# Nanobody mutations against a Crp/Fnr family regulator

The target is a Crp/Fnr family transcriptional regulator from Chloroflexota.

Target sequence: MQTVLECLSRAPVFEKLSDADRVELVGRASRKVHERGEVICWQGELWANVAYIVSGQAEWVMVSPEGKRQVVFNLGACEVVWGHSIFDDQPMPASLEVAQRVELLIWPREVVVPIVSRNPQAVWETGRVLVNYMRHVREVVYGFAFHPVAGRLARLLLNHYQHAEGDSAPRDLTLDQMADTIGTTRELVSRTLHRFADEGLIRVNRVELAFLDREKLETIAGGAER

Starting nanobody, numbered sequentially along the chain: EVQLVESGGGLVQPGGSLRLSCAASGFTFSDAASAWYRQAPGKGRELVAGINSPGKTKYADSVKGRFTISRDNAKNTLYLQMNSLRPEDTAVYYCAAHLPRTSPGDPWPFYWGQGTLVTVSS

Structure prediction before any mutation:
Amino acid sequence: MQTVLECLSRAPVFEKLSDADRVELVGRASRKVHERGEVICWQGELWANVAYIVSGQAEWVMVSPEGKRQVVFNLGACEVVWGHSIFDDQPMPASLEVAQRVELLIWPREVVVPIVSRNPQAVWETGRVLVNYMRHVREVVYGFAFHPVAGRLARLLLNHYQHAEGDSAPRDLTLDQMADTIGTTRELVSRTLHRFADEGLIRVNRVELAFLDREKLETIAGGAER
Amino acid sequence: EVQLVESGGGLVQPGGSLRLSCAASGFTFSDAASAWYRQAPGKGRELVAGINSPGKTKYADSVKGRFTISRDNAKNTLYLQMNSLRPEDTAVYYCAAHLPRTSPGDPWPFYWGQGTLVTVSS
Repeated sequence: MQTVLECLSRAPVFEKLSDADRVELVGRASRKVHERGEVICWQGELWANVAYIVSGQAEWVMVSPEGKRQVVFNLGACEVVWGHSIFDDQPMPASLEVAQRVELLIWPREVVVPIVSRNPQAVWETGRVLVNYMRHVREVVYGFAFHPVAGRLARLLLNHYQHAEGDSAPRDLTLDQMADTIGTTRELVSRTLHRFADEGLIRVNRVELAFLDREKLETIAGGAER
Repeated sequence: EVQLVESGGGLVQPGGSLRLSCAASGFTFSDAASAWYRQAPGKGRELVAGINSPGKTKYADSVKGRFTISRDNAKNTLYLQMNSLRPEDTAVYYCAAHLPRTSPGDPWPFYWGQGTLVTVSS
């Protein structure tokens, strides 16, 4: 049976604590249980707590004023959740929702921050955790920002390869040529081509391009050109 | 079809009381995590009060002791009783519901109401 101390010894930030500090941390925790569908922390709440998931599943969820829901992170056993309000006293940007019954340990900022602050390497590690979170959010934003590129690329492919027999043609456009033609970067063209392939719209390799779902690709091309 | 309809807003003098109501269709409040939010001019939406499906409540510090969130299962209605109102409570108040997923495919999205205006002024 794996103990909470064993999980904390491997968790980011807490792995940098001394054994005595981890024991102190566990001894000062509050234990809570939340059922599926409960909200542990509400978007817009001042929530200056750290939580450790003993078991179950939770999700960070952002909701727009129009009601559009976006899951940002999924969190399971042995993961640590840091309330953003700990650092800046601002409202939480997302809700923490229970996807499967959760048992957690929770600490207020006033308990956790002094313990972490006694360990300079643990303090540095909070920065690494935040950077990793930012990288994930950046990928989500990148996808939204470059939706119009998908339509322009789809149109380019359909026009350039319109006479391909058997839905396959020799690949004679470079990534740079595609990028220049549609006004974007080589890297974004590459990602978009791979996305089209993953979605079953095209097959692409070094020597050929084939349309697998021309009708759906036409829809993408029509929606984005406006 | 899920709908949330708020009512009960209006103009009130400082120290007064109002009760906001939020009628739901398409789900039951007893199955949801529900909340009241507010948005003052030029500010973001902030949590006022929340109630989880078992009935546990949370309140923003600014309203503790003055506001009470509750629900009436027979009427499928969420309430916010607001007492000792202050000018800084002036805002559009929104009803919100977080519905639990029954499976990893989550058939129950999040919903907002249209909002009801509360103005507290002398």

All structures and binding effects here are predicted from modelled interfaces rather than measured.

## CDR1 and CDR2 along target residues 38 to 42

The model suggests that A33M/F110S leaves affinity lower than in the starting design. Binder Ala33 in CDR1 rests against target Val39 and Trp42, while Phe110 in CDR3 covers target Val63. The mutant cannot be placed reliably, so its contacts are unknown. Methionine may crowd the first site and serine may give up hydrophobic contact at the second, but the effects cannot be separated.

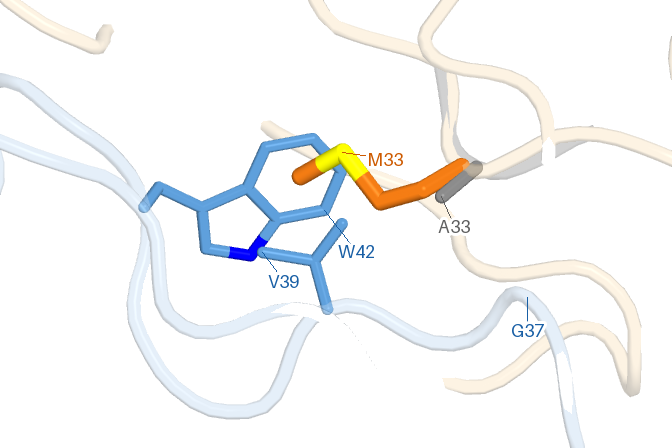
A33M overlaid on the earlier pose, with the old side chain gray, the new one orange, and target Gly37, Val39 and Trp42 blue. Each close-up shows one of several predicted models, with close polar atoms joined by dashes; the description keeps to bonds found in a majority of the models.

For A33P/N52E, the model expects binding to fall sharply. Binder Asn52 in CDR2 lies against target Glu38 and hydrogen-bonds to the backbone of target Val39. No dependable pose emerges for the mutant. Glutamate would bring negative charge near Glu38, and proline could distort CDR1, so either mutation might be responsible.

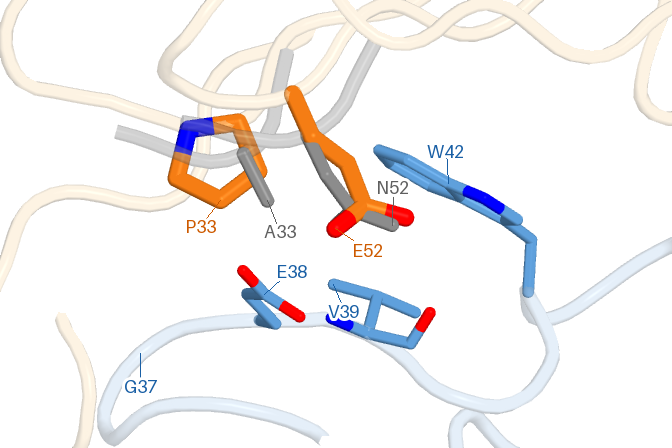
A33P/N52E beside target Gly37, Glu38, Val39 and Trp42.

With P54K in place, the target is predicted to be engaged less well than by the current lead, still the starting design. Binder Pro54 in CDR2 also sits against target Glu38. Lysine looks like a natural partner for that acid, but the pose is too uncertain to show a salt bridge. A long, flexible side chain may simply fit this turn poorly.

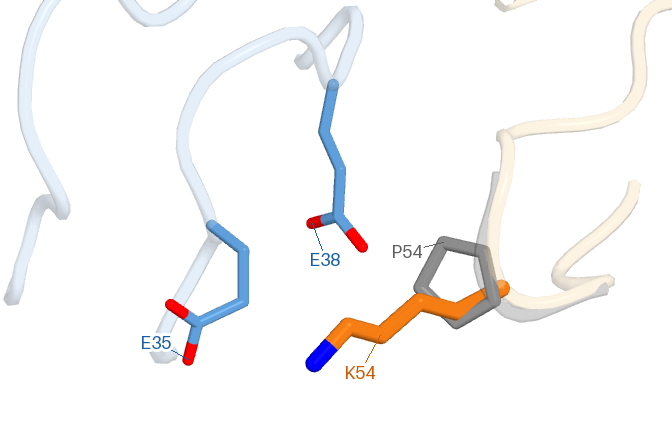
P54K with target Glu35 and Glu38.

The model suggests that P54H lowers affinity too. The proline that meets target Glu38 gives way to a bulkier aromatic ring, whose contacts remain unresolved. Taken with the lysine result, this hints that the position dislikes larger residues.

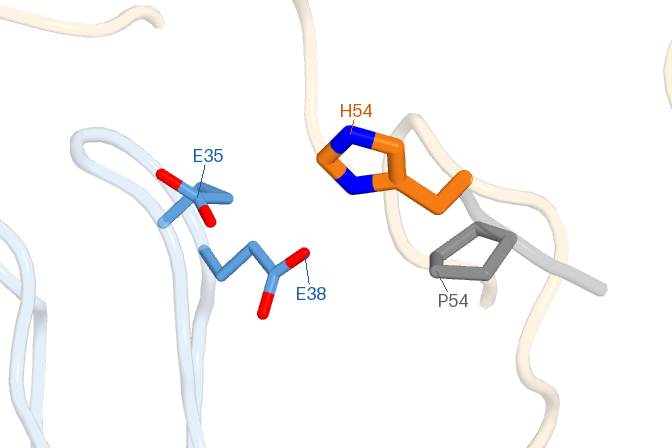
P54H with target Glu35 and Glu38.

For A35F, binding is expected to fall. The methyl group of binder Ala35 in CDR1 meets target Trp42. Although aromatic rings often pair well, alanine already reaches the tryptophan, so a phenyl ring probably lacks room. That is an inference, since the mutant has no trustworthy pose.

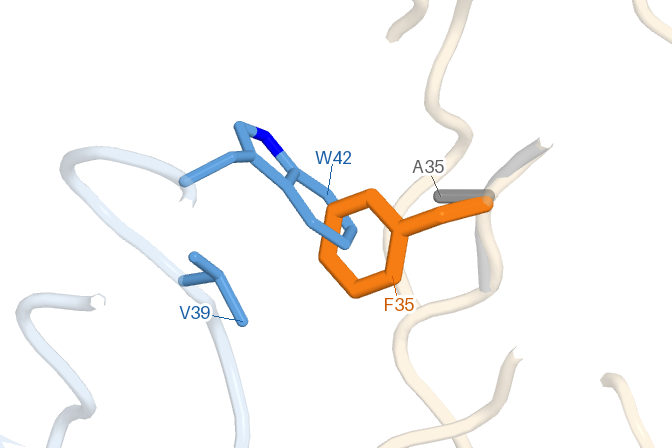
A35F overlaid on the earlier pose, next to target Val39 and Trp42.

With N52D/S53D, modelled engagement is worse than for the current lead. Binder Asn52 supplies the hydrogen bond to the target's Val39 backbone, while its neighbour Ser53 only grazes target Glu38. The new arrangement is uncertain, but both aspartates could repel Glu38, and Asp52 lacks the amide's hydrogen-bond donor. None of the mutations so far is kept.

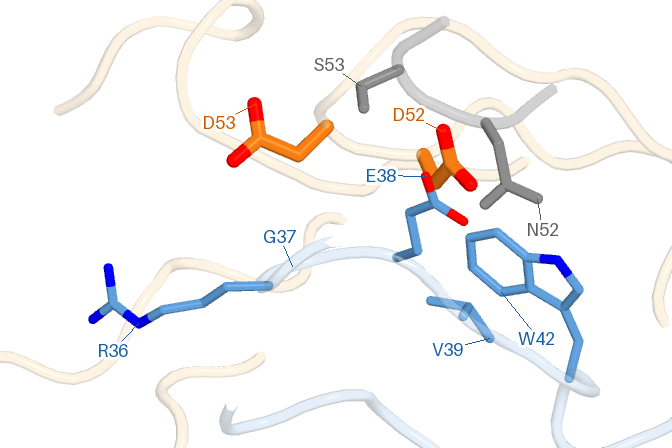
N52D/S53D among target Arg36, Gly37, Glu38, Val39 and Trp42.

## CDR3 around target Arg69 and Glu97

The model suggests that P109R leaves affinity higher than before. Binder Pro109 in CDR3 has no consistent target contact, and the arginine merely brushes target Arg69, a like charge. Elsewhere, binder Tyr37 loses its packing against target Gln43. These contacts do not explain the gain. P109R is carried forward in the current lead.

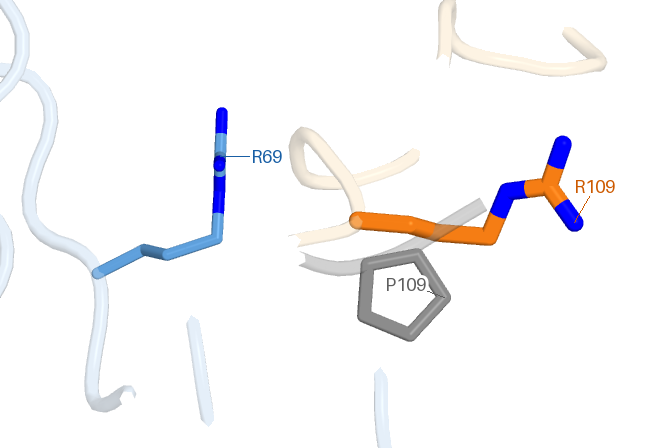
P109R near target Arg69, with the earlier binder overlaid on the new pose.

For H98L, the model expects a steep drop in binding. Binder His98 in CDR3 nestles against target Val39, Trp42 and Glu97, and hydrogen-bonds to that glutamate. The mutant cannot be positioned with confidence. Leucine offers hydrophobic surface but no side-chain hydrogen bond, so this site probably needs histidine's combination of a flat ring and polar nitrogens.

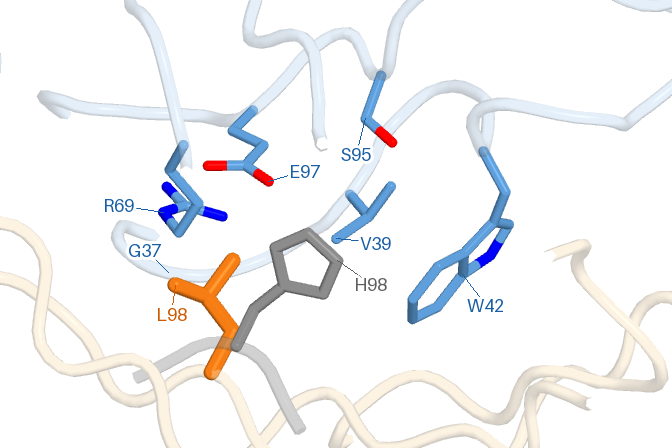
H98L with target Gly37, Val39, Trp42, Arg69, Ser95 and Glu97.

With W108V in place, the target is predicted to be engaged better than by the current lead. Binder Trp108 in CDR3 spreads over target Gly37, Arg69, Glu97, Val98 and Ala99 and hydrogen-bonds to target Glu59. Valine lies against target Val61 and Arg69, and the hydrogen bond from this position's backbone to Arg69 survives. Binder Pro100 also loses its contact with target Gly37.

A broader footprint is therefore not always better. The indole may fit only at some cost to the loop, while the backbone bond needs no large side chain. W108V joins P109R in the lead.

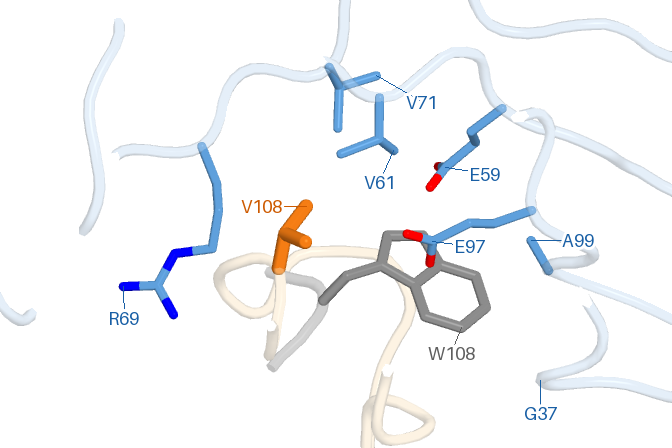
W108V with target Gly37, Glu59, Val61, Arg69, Val71, Glu97 and Ala99.

The model suggests that P54N/V108G raises affinity further. In CDR2, Asn54 hydrogen-bonds to target Glu38, where proline offered only surface contact. In CDR3, Gly108 gives up valine's packing against target Val61 and Arg69 but retains its backbone bond to Arg69.

Other contacts shift as well. Binder Leu47 now reaches target Gly44, and binder Trp112 reaches target Val63. Binder Lys58 settles against target Trp42 while losing its hydrogen bond to the target's Ile40 backbone. A compact amide may suit Glu38, and less bulk in CDR3 may let the nanobody seat better, but neither mutation is tested alone. Both are carried forward.

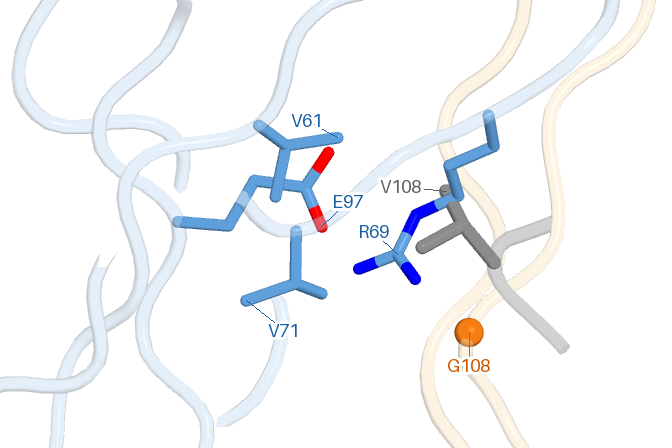
V108G with target Val61, Arg69, Val71 and Glu97.

## The surface facing target Trp42

For G50V, the model expects binding to fall far below that of the current lead. Binder Gly50 in CDR2 makes only glancing contact with target Trp42. Valine presses directly against the ring, but binder Lys58 loses its packing with target Trp42 and Glu45. The added side chain seems to act as a wedge, gaining a local contact at a neighbour's expense.

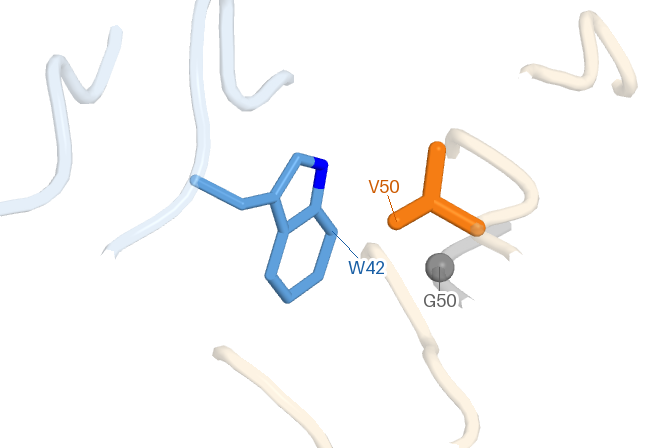
G50V beside target Trp42.

With A35W, predicted engagement is much poorer than for the current lead. An indole replaces the small methyl group that meets target Trp42, and no reliable complex results. As with phenylalanine at this position, the likeliest cause is that the target's own ring already fills the space.

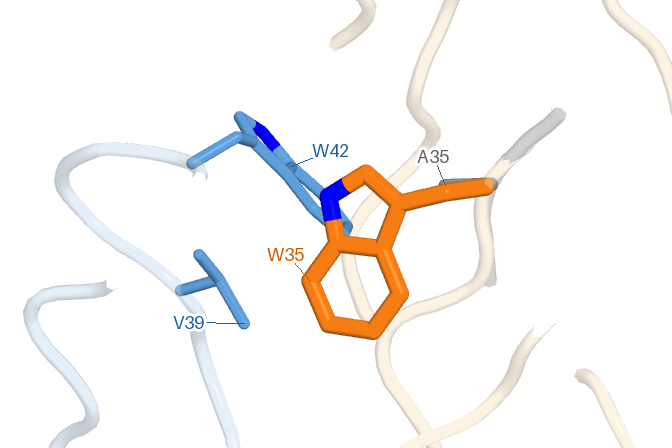
A35W overlaid on the earlier pose, next to target Val39 and Trp42.

The model suggests that G50F leaves affinity far lower than before. Where binder Gly50 just skims target Trp42, there is now a whole benzyl group to accommodate, and its contacts cannot be assigned. Together with G50V, this suggests that glycine is valuable for the room it leaves. The lead keeps Gly50 and Ala35.

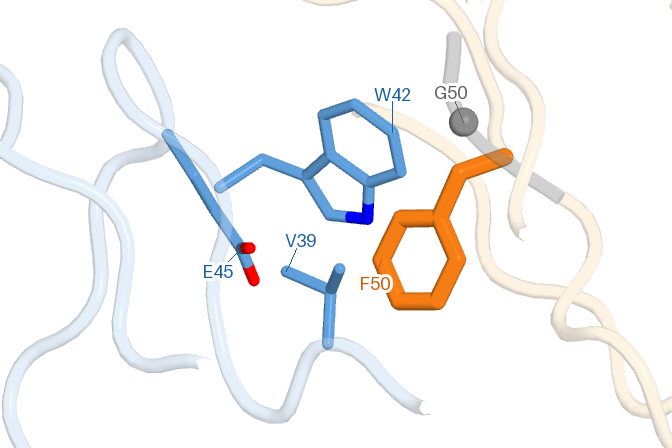
G50F with target Val39, Trp42 and Glu45.

## CDR2 and the backbone of target Val39

For N52T, binding is expected to drop heavily. Threonine still touches target Glu38 but lacks asparagine's hydrogen bond to the target's Val39 backbone. Binder Ala33 and His98 both lose contact with Val39, and binder Gly108 loses its backbone bond to target Arg69.

In exchange, binder Lys56 comes against target Glu38 in a salt bridge, and binder Lys58 regains its bond to the target's Ile40 backbone. These gains do not compensate, which suggests that Asn52 helps hold the wider interface in register.

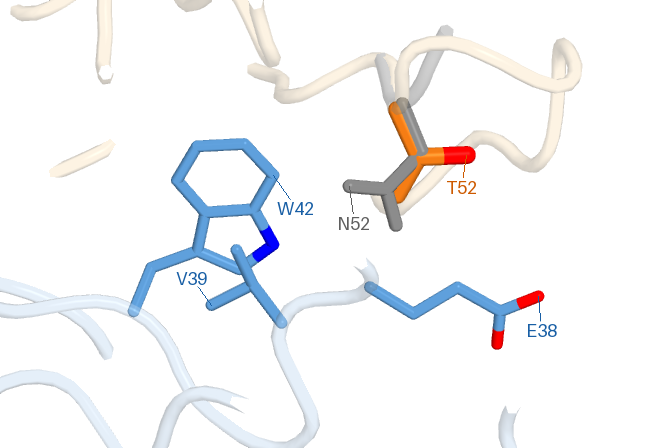
N52T with target Glu38, Val39 and Trp42, the earlier binder overlaid on the new pose.

With N52Q in place, the target is predicted to be engaged less well than by the current lead. Glutamine preserves both the contact with target Glu38 and the bond to the target's Val39 backbone, which may be why it costs less than threonine. However, binder Ala33, Leu47 and Lys58 part from target Val39, Gly44 and Trp42 respectively, although Lys58 again bonds to the target's Ile40 backbone. The extra methylene probably nudges the nanobody out of position, and Asn52 stays.

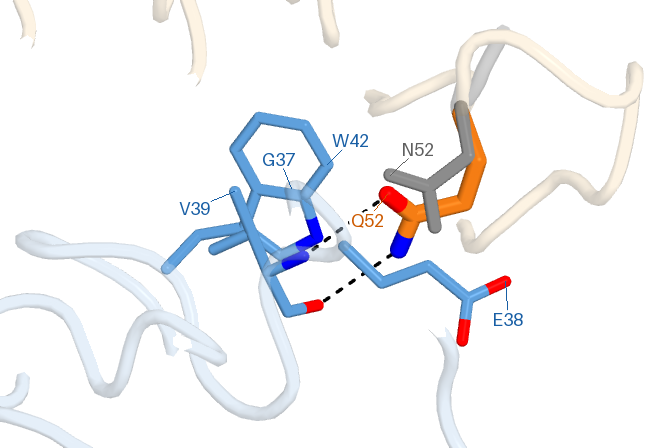
N52Q with target Gly37, Glu38, Val39 and Trp42, the earlier binder overlaid on the new pose.

## The whole interface

The best design overall carries P54N/W108G/P109R. Its interface is modelled with confidence, and it is predicted to bind far better than the starting nanobody.

Its sequence: EVQLVESGGGLVQPGGSLRLSCAASGFTFSDAASAWYRQAPGKGRELVAGINSNGKTKYADSVKGRFTISRDNAKNTLYLQMNSLRPEDTAVYYCAAHLPRTSPGDPGRFYWGQGTLVTVSS

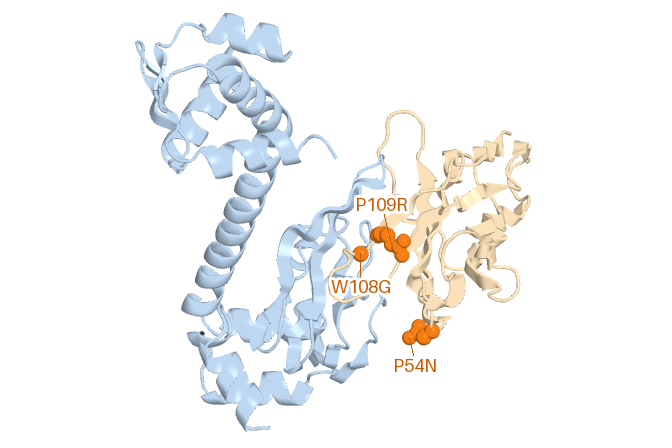
The final complex, with the target pale blue, the binder pale orange and the side chains that differ from the start as orange spheres.

The predictions favor a binder that makes room for target Trp42. That means small residues at binder Ala33, Ala35 and Gly50, with the clearest evidence for the latter two. Binder Leu47 and Lys58 flank the ring, and the lysine also forms a salt bridge with target Glu45.

They also favor polar groups of just the needed reach: Asn52 for the target's Val39 backbone and His98 for target Glu97. At binder position 54, a compact amide that bonds to target Glu38 appears suitable. Position 108 does better small, with its backbone bonded to target Arg69, and arginine is preferred to proline at 109 for reasons the contacts leave open.

Further support comes from binder residues never varied on their own. Arg101 pairs with target Glu59, Phe110 covers target Val63 and Arg69, and Tyr37 and Trp112 hydrogen-bond to the target's backbone.

What the predictions disfavor is bulk facing target Trp42, leucine in place of His98, even a conservative replacement of Asn52, lysine or histidine at position 54, and probably added acids near target Glu38.